An alanine, small enough to let neighbouring side chains crowd around it, sat where a helix of the target, an antitoxin, met a 76-residue minibinder. The structures and binding changes described here came from computational prediction, and none was observed experimentally.

Target sequence: MKRVESRIGVLGGKPVIKGTRIPVYLILELLGAGLTIEDILKEYPELTKEDILEAIKFASKLAKVEIIDAISP

Starting binder: MSEIEKVFVMIRKAKSPRDVEEIMDAMEELLKGFPGLLGPFRHLRRKIRGFVDRDLARAKRNLHAFAKVLKRAMDQ

Predicted complex (target, then binder):
């Protein structure tokens, strides 16, 4: 059920976990600071493991986006 | 020099687990103004205490990354 539906919403122009005010970038920054998924879940009980995995997948998709030069050199 | 810039300097100069503890004390004081970050930081602090004796460099990297999170919050 949750795995089929989008878990990423938008708040104030920024990606958030749907149904929360938690930005995707904050999840990624906390992971980068050395917290585990389990650590984050303890501090943000409104999140599920799947929400955090979706934040990571969202970042992965953005990292794969190609920037096409509209004016070829 | 701002308080957060002093934290970055402390992190760069840290040479011991005692230095790391002092950094974490300083960061926690600043984080009192940012309650949404204080819980996550206290969790990180507990983790660091579990390994800093064996991996000072990892502790410094973790604190540096969190200090950037704090700086972003302060700059808003």

That alanine was target Ala33, and Asn62, Ala65 and Phe66 of the binder's fourth helix rested against it. The binder's third helix lay along target residues from Leu35 to Tyr44. Each candidate carried one edit to the parent, meaning the best design at that point.

The first candidate changed binder histidine 43 to serine, and of the two designs it was the better predicted binder. On the third helix, histidine had leaned on target Asp39 and Lys42, whereas serine hydrogen-bonded to target Glu43. A small hydroxyl may have suited this acidic stretch better than a ring did. Ser43 was carried forward.

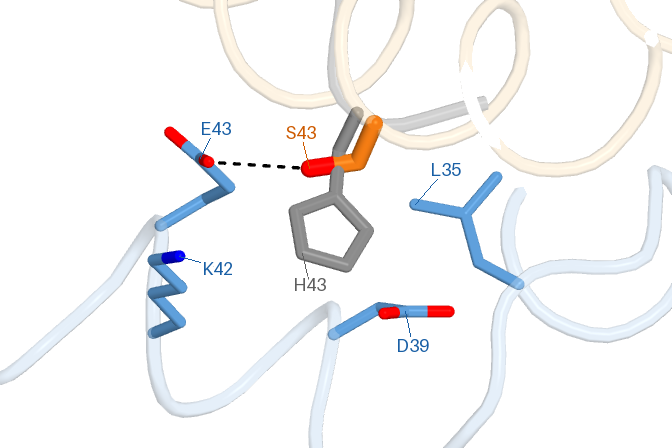
Binder histidine 43 (gray) to serine (orange), with target Leu35, Asp39, Lys42 and Glu43 in blue. In every panel, a dashed line is a polar contact in that particular model; only those that persist from model to model count as bonds in the text.

Editing binder lysine 47 to asparagine left the predicted hold far looser than the parent's. The third-helix lysine had formed a salt bridge with target Asp39, which a shorter, neutral amide cannot do. The candidate could not be placed reliably on the target, and Lys47 stayed.

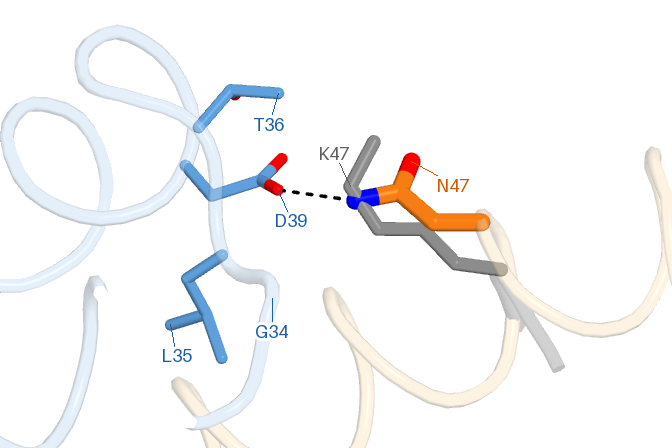
Binder lysine 47 to asparagine, with target Gly34, Leu35, Thr36 and Asp39.

Applied to the parent, glycine 39 to tyrosine was predicted to disfavor binding strongly. This third-helix glycine had only grazed target Glu43. A bulky ring may have been hard to accommodate there, although the candidate's binding mode was too uncertain to show it. Gly39 remained.

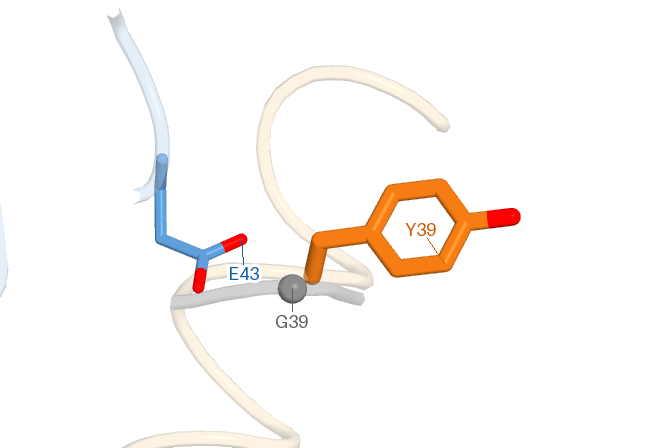
Binder glycine 39 to tyrosine, beside target Glu43.

With binder asparagine 62 changed to phenylalanine, the prediction was for a probably much looser complex. Asparagine had rested on target Ala33 from the fourth helix, and the candidate found no dependable position. An aromatic ring was perhaps too large or too nonpolar for this spot, and the edit was dropped.

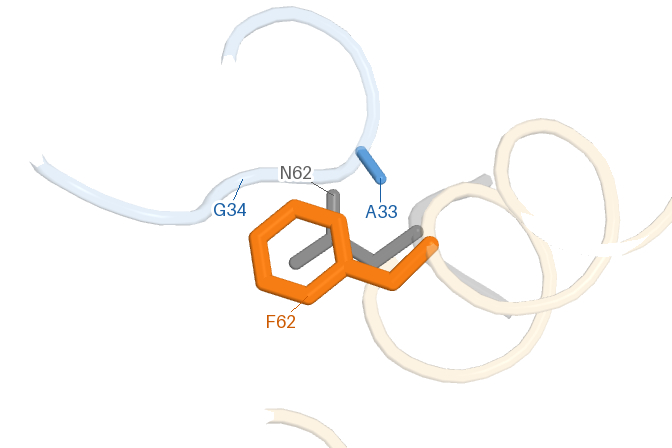
Binder asparagine 62 to phenylalanine, with target Ala33 and Gly34.

Next came binder asparagine 62 to isoleucine, and modelled binding was greatly diminished. Again no trustworthy arrangement replaced the one against target Ala33. Since aromatic and aliphatic replacements both fared badly, the position seemed to prefer a compact polar group. Asn62 was retained.

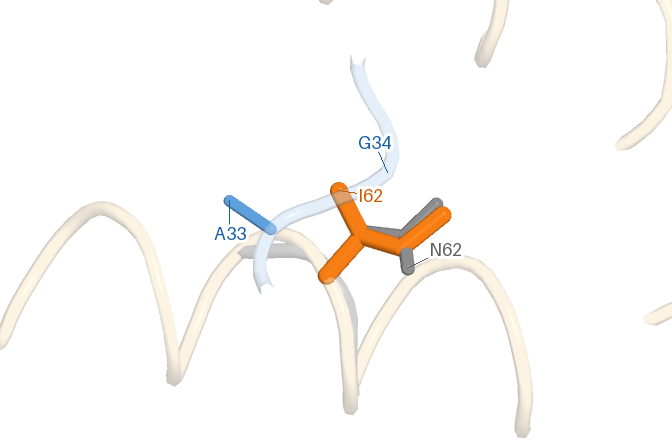
Binder asparagine 62 to isoleucine, laid onto the parent's pose, with target Ala33 and Gly34.

Between the parent and a candidate changing its valine 69 to histidine, the parent was by far the better predicted binder. The fourth-helix valine had packed against target Glu29, while the candidate's placement was unresolved. Glutamate has a nonpolar stem beneath its charge, which a polar ring may have fitted poorly.

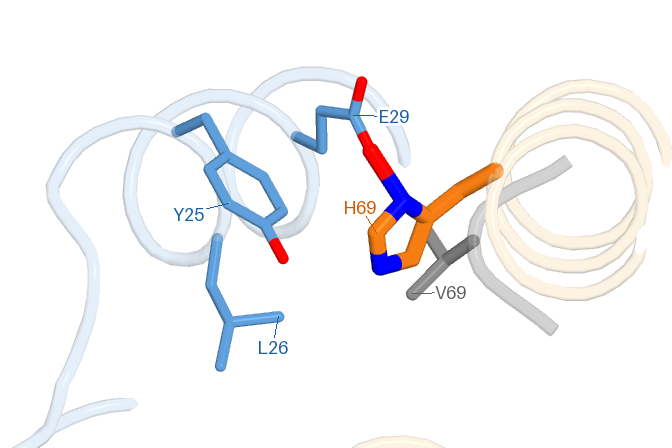
Binder valine 69 to histidine, with target Tyr25, Leu26 and Glu29.

Changing binder arginine 72 to methionine made the computed grip much looser. From the fourth helix, arginine had lain against target Tyr25 and formed a salt bridge with Glu29. Methionine offers a long chain but no charge, so the missing ion pair plausibly explained why no convincing complex emerged. Arg72 stayed.

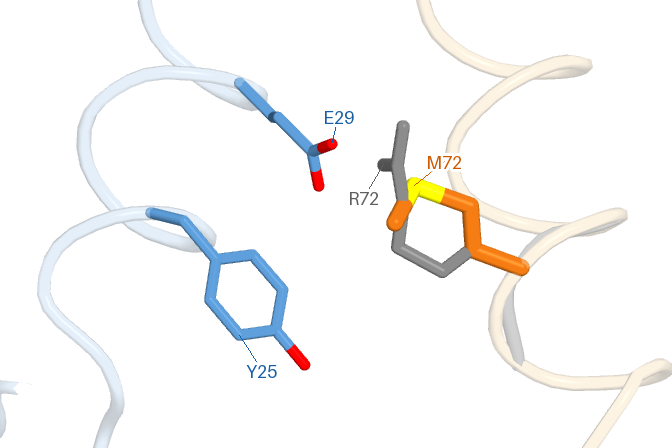
Binder arginine 72 to methionine, laid onto the parent's pose, with target Tyr25 and Glu29.

In the same parent, valine 69 to isoleucine favored predicted binding. Isoleucine kept valine's contact with target Glu29 and also reached Leu30. Its extra carbon probably extended the hydrophobic packing without bringing in the polarity of histidine. Ile69 joined Ser43 in the new parent.

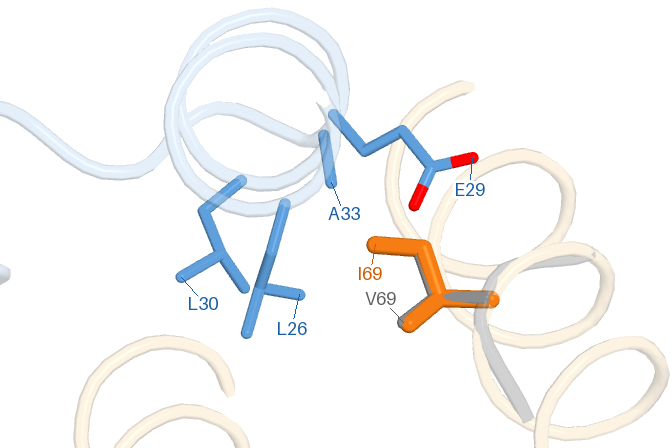
Binder valine 69 to isoleucine, with target Leu26, Glu29, Leu30 and Ala33.

The candidate changing binder serine 43 to aspartate was flagged by the prediction as probably far looser. Serine had hydrogen-bonded to target Glu43, but with aspartate the binder had no well-defined placement. A carboxylate cannot donate that bond and was likely repelled by target Glu43 and Asp39. Ser43 was kept.

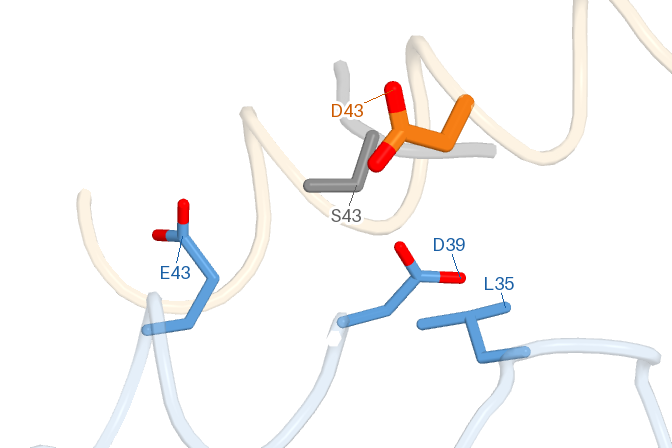
Binder serine 43 to aspartate, with target Leu35, Asp39 and Glu43.

When binder arginine 72 to proline was examined, predicted binding fell sharply. Proline made no lasting contact with the target, giving up both the Tyr25 packing and the Glu29 salt bridge. Like methionine it lacks a charge, and it may also have disturbed the fourth helix. The parent stood.

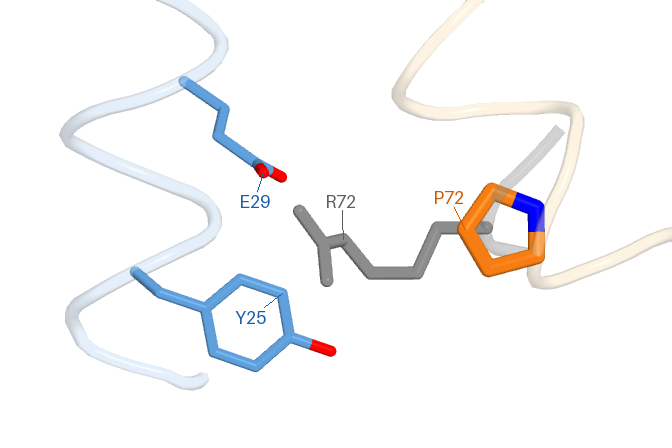
Binder arginine 72 to proline, with target Tyr25 and Glu29.

Of the parent and a candidate changing its methionine 10 to arginine, neither was clearly the better predicted binder. The position lay on the first helix, where neither side chain engaged the target steadily, which probably explained the indifference to added charge. Met10 remained.

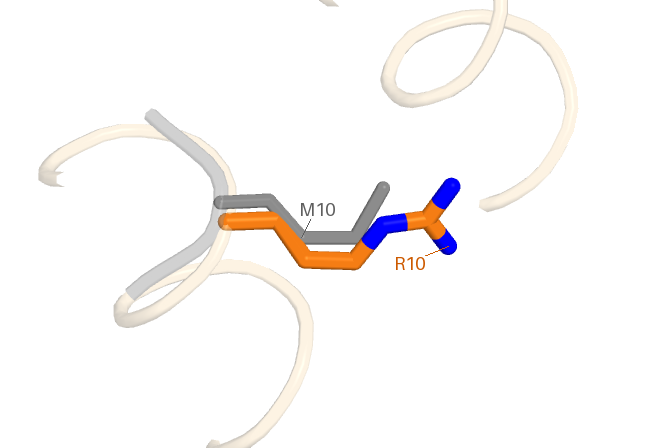
Binder methionine 10 to arginine, with no target residue near enough to draw.

Editing binder glycine 36 to methionine left the modelled hold tighter. On the third helix, glycine had offered only a backbone hydrogen bond to target Tyr44. Methionine preserved it and laid its side chain against target Ile22, Leu26 and Tyr44, presumably covering a hydrophobic patch that glycine could not. Met36 was carried forward.

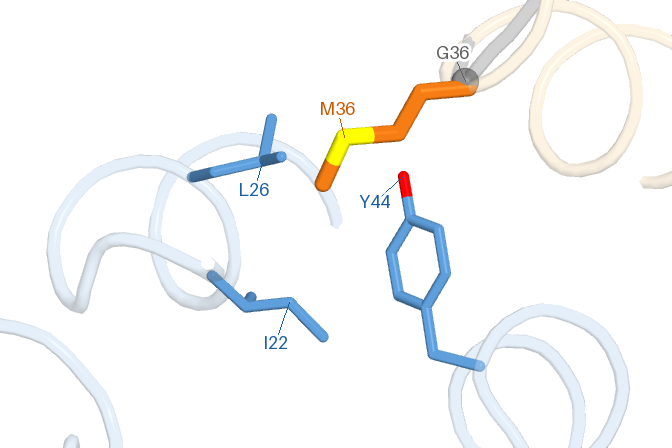
Binder glycine 36 to methionine, with target Ile22, Leu26 and Tyr44.

Applied to this new parent, lysine 47 to glycine heavily disfavored computed binding. Both the packing and the salt bridge with target Asp39 disappeared. Binder Ser43 now touched Asp39 and binder Leu44 met target Gly34, but these gains apparently could not replace the ion pair. Glycine may also have weakened the helix, and the edit was discarded.

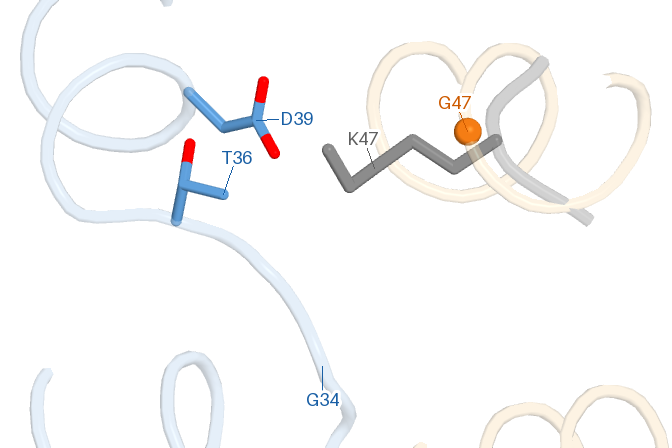
Binder lysine 47 to glycine, with target Gly34, Thr36 and Asp39.

Binder lysine 47 to asparagine came up again, now alongside Met36 and Ile69, and was predicted to be probably much looser than the parent. This time asparagine hydrogen-bonded to target Asp39, and binder Ser43 packed there too. A neutral hydrogen bond thus seemed a poor substitute for the salt bridge, and Lys47 was retained.

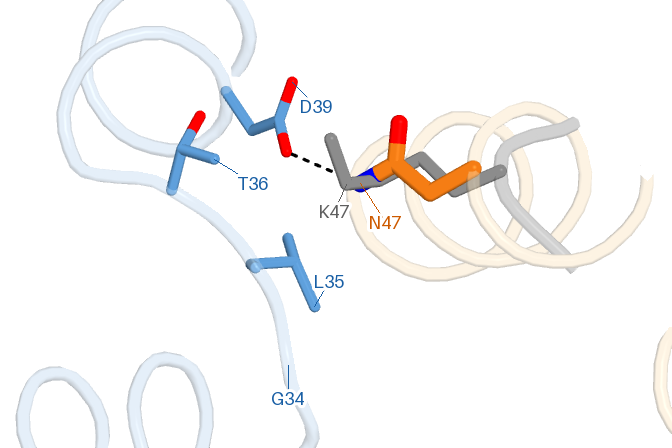
Binder lysine 47 to asparagine in the later parent, with target Gly34, Leu35, Thr36 and Asp39.

Another candidate changed binder leucine 37 to valine, and expected binding was essentially unaffected. Either side chain reached target Leu26 from the third helix, suggesting some tolerance for the size of this hydrophobic residue. Leu37 stayed.

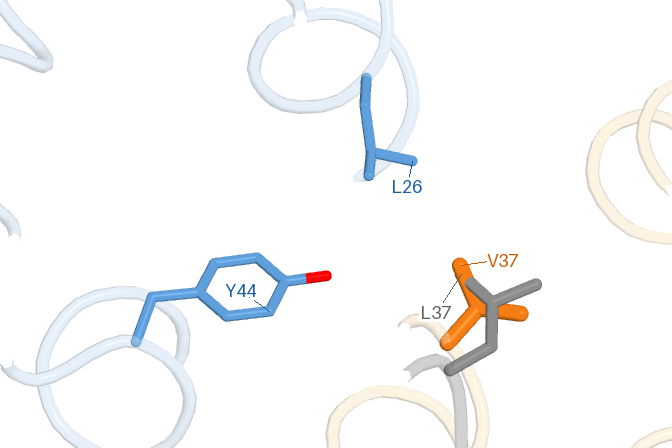
Binder leucine 37 to valine, with target Leu26 and Tyr44.

Set against a candidate changing its glycine 39 to arginine, the parent was the better predicted binder. Where glycine had brushed target Glu43, arginine packed against it and hydrogen-bonded to its backbone, but binder Pro40 lost its own contact with Glu43. Together with the larger setback from tyrosine, this suggested that bulk here interfered with the helix's close approach.

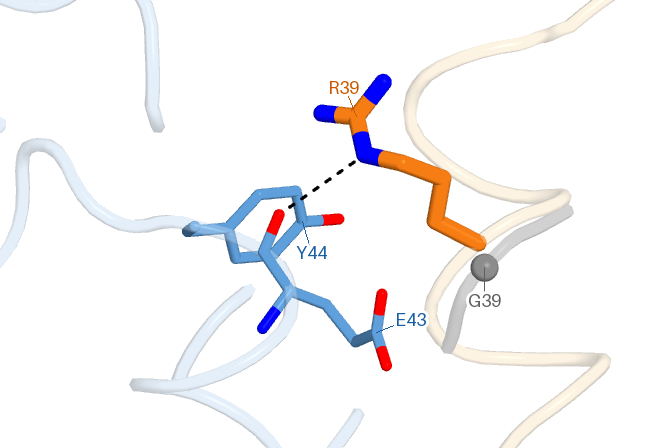
Binder glycine 39 to arginine, with target Glu43 and Tyr44.

Changing binder methionine 36 to phenylalanine left the predicted hold about as it was. Phenylalanine kept the packing against target Leu26 and Tyr44 and the backbone hydrogen bond, but no longer reached Ile22. Its broad ring may have made up the difference. The parent kept Met36.

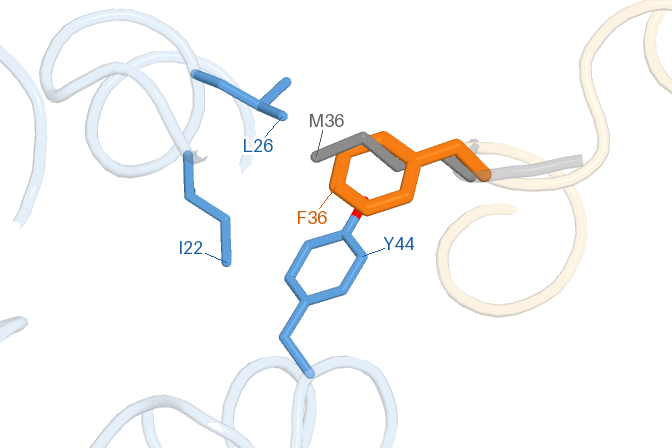
Binder methionine 36 to phenylalanine, with target Ile22, Leu26 and Tyr44.

The best design overall combined histidine 43 to serine, valine 69 to isoleucine and glycine 36 to methionine. It was predicted to bind far better than the start, with a confidently modelled interface.

Final binder: MSEIEKVFVMIRKAKSPRDVEEIMDAMEELLKGFPMLLGPFRSLRRKIRGFVDRDLARAKRNLHAFAKILKRAMDQ

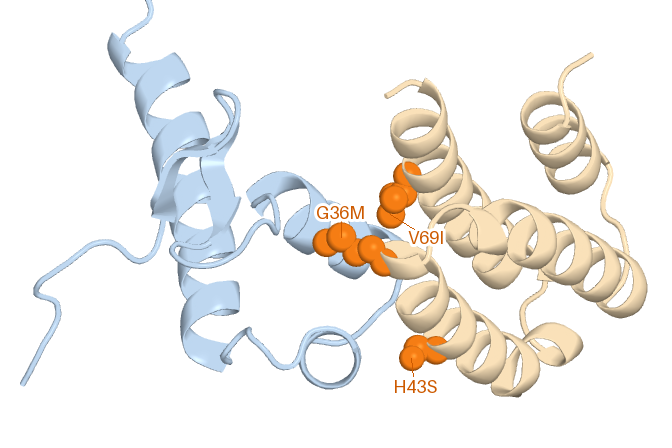
The final complex, with the target pale blue, the binder pale orange and side chains that differ from the start as orange spheres.

The predictions favored a binder whose third and fourth helices paired positive charges with the target's acids, Lys47 with target Asp39 and Arg72 with target Glu29. They also favored hydrophobic reach: methionine or phenylalanine at binder position 36 against target Leu26 and Tyr44, leucine or valine at 37, and isoleucine at 69 against target Glu29 and Leu30. Compact residues did best elsewhere on the binder, with glycine at 39, serine at 43 and asparagine at 62. Binder Pro40, Leu44, Ala65 and Phe66 also lined the interface, but their preferences went untested. The binder edits to avoid, by these predictions, were removing the charge at 47 or 72, placing an acid at 43 or histidine at 69, adding bulk at 39, and putting a large hydrophobic side chain at 62.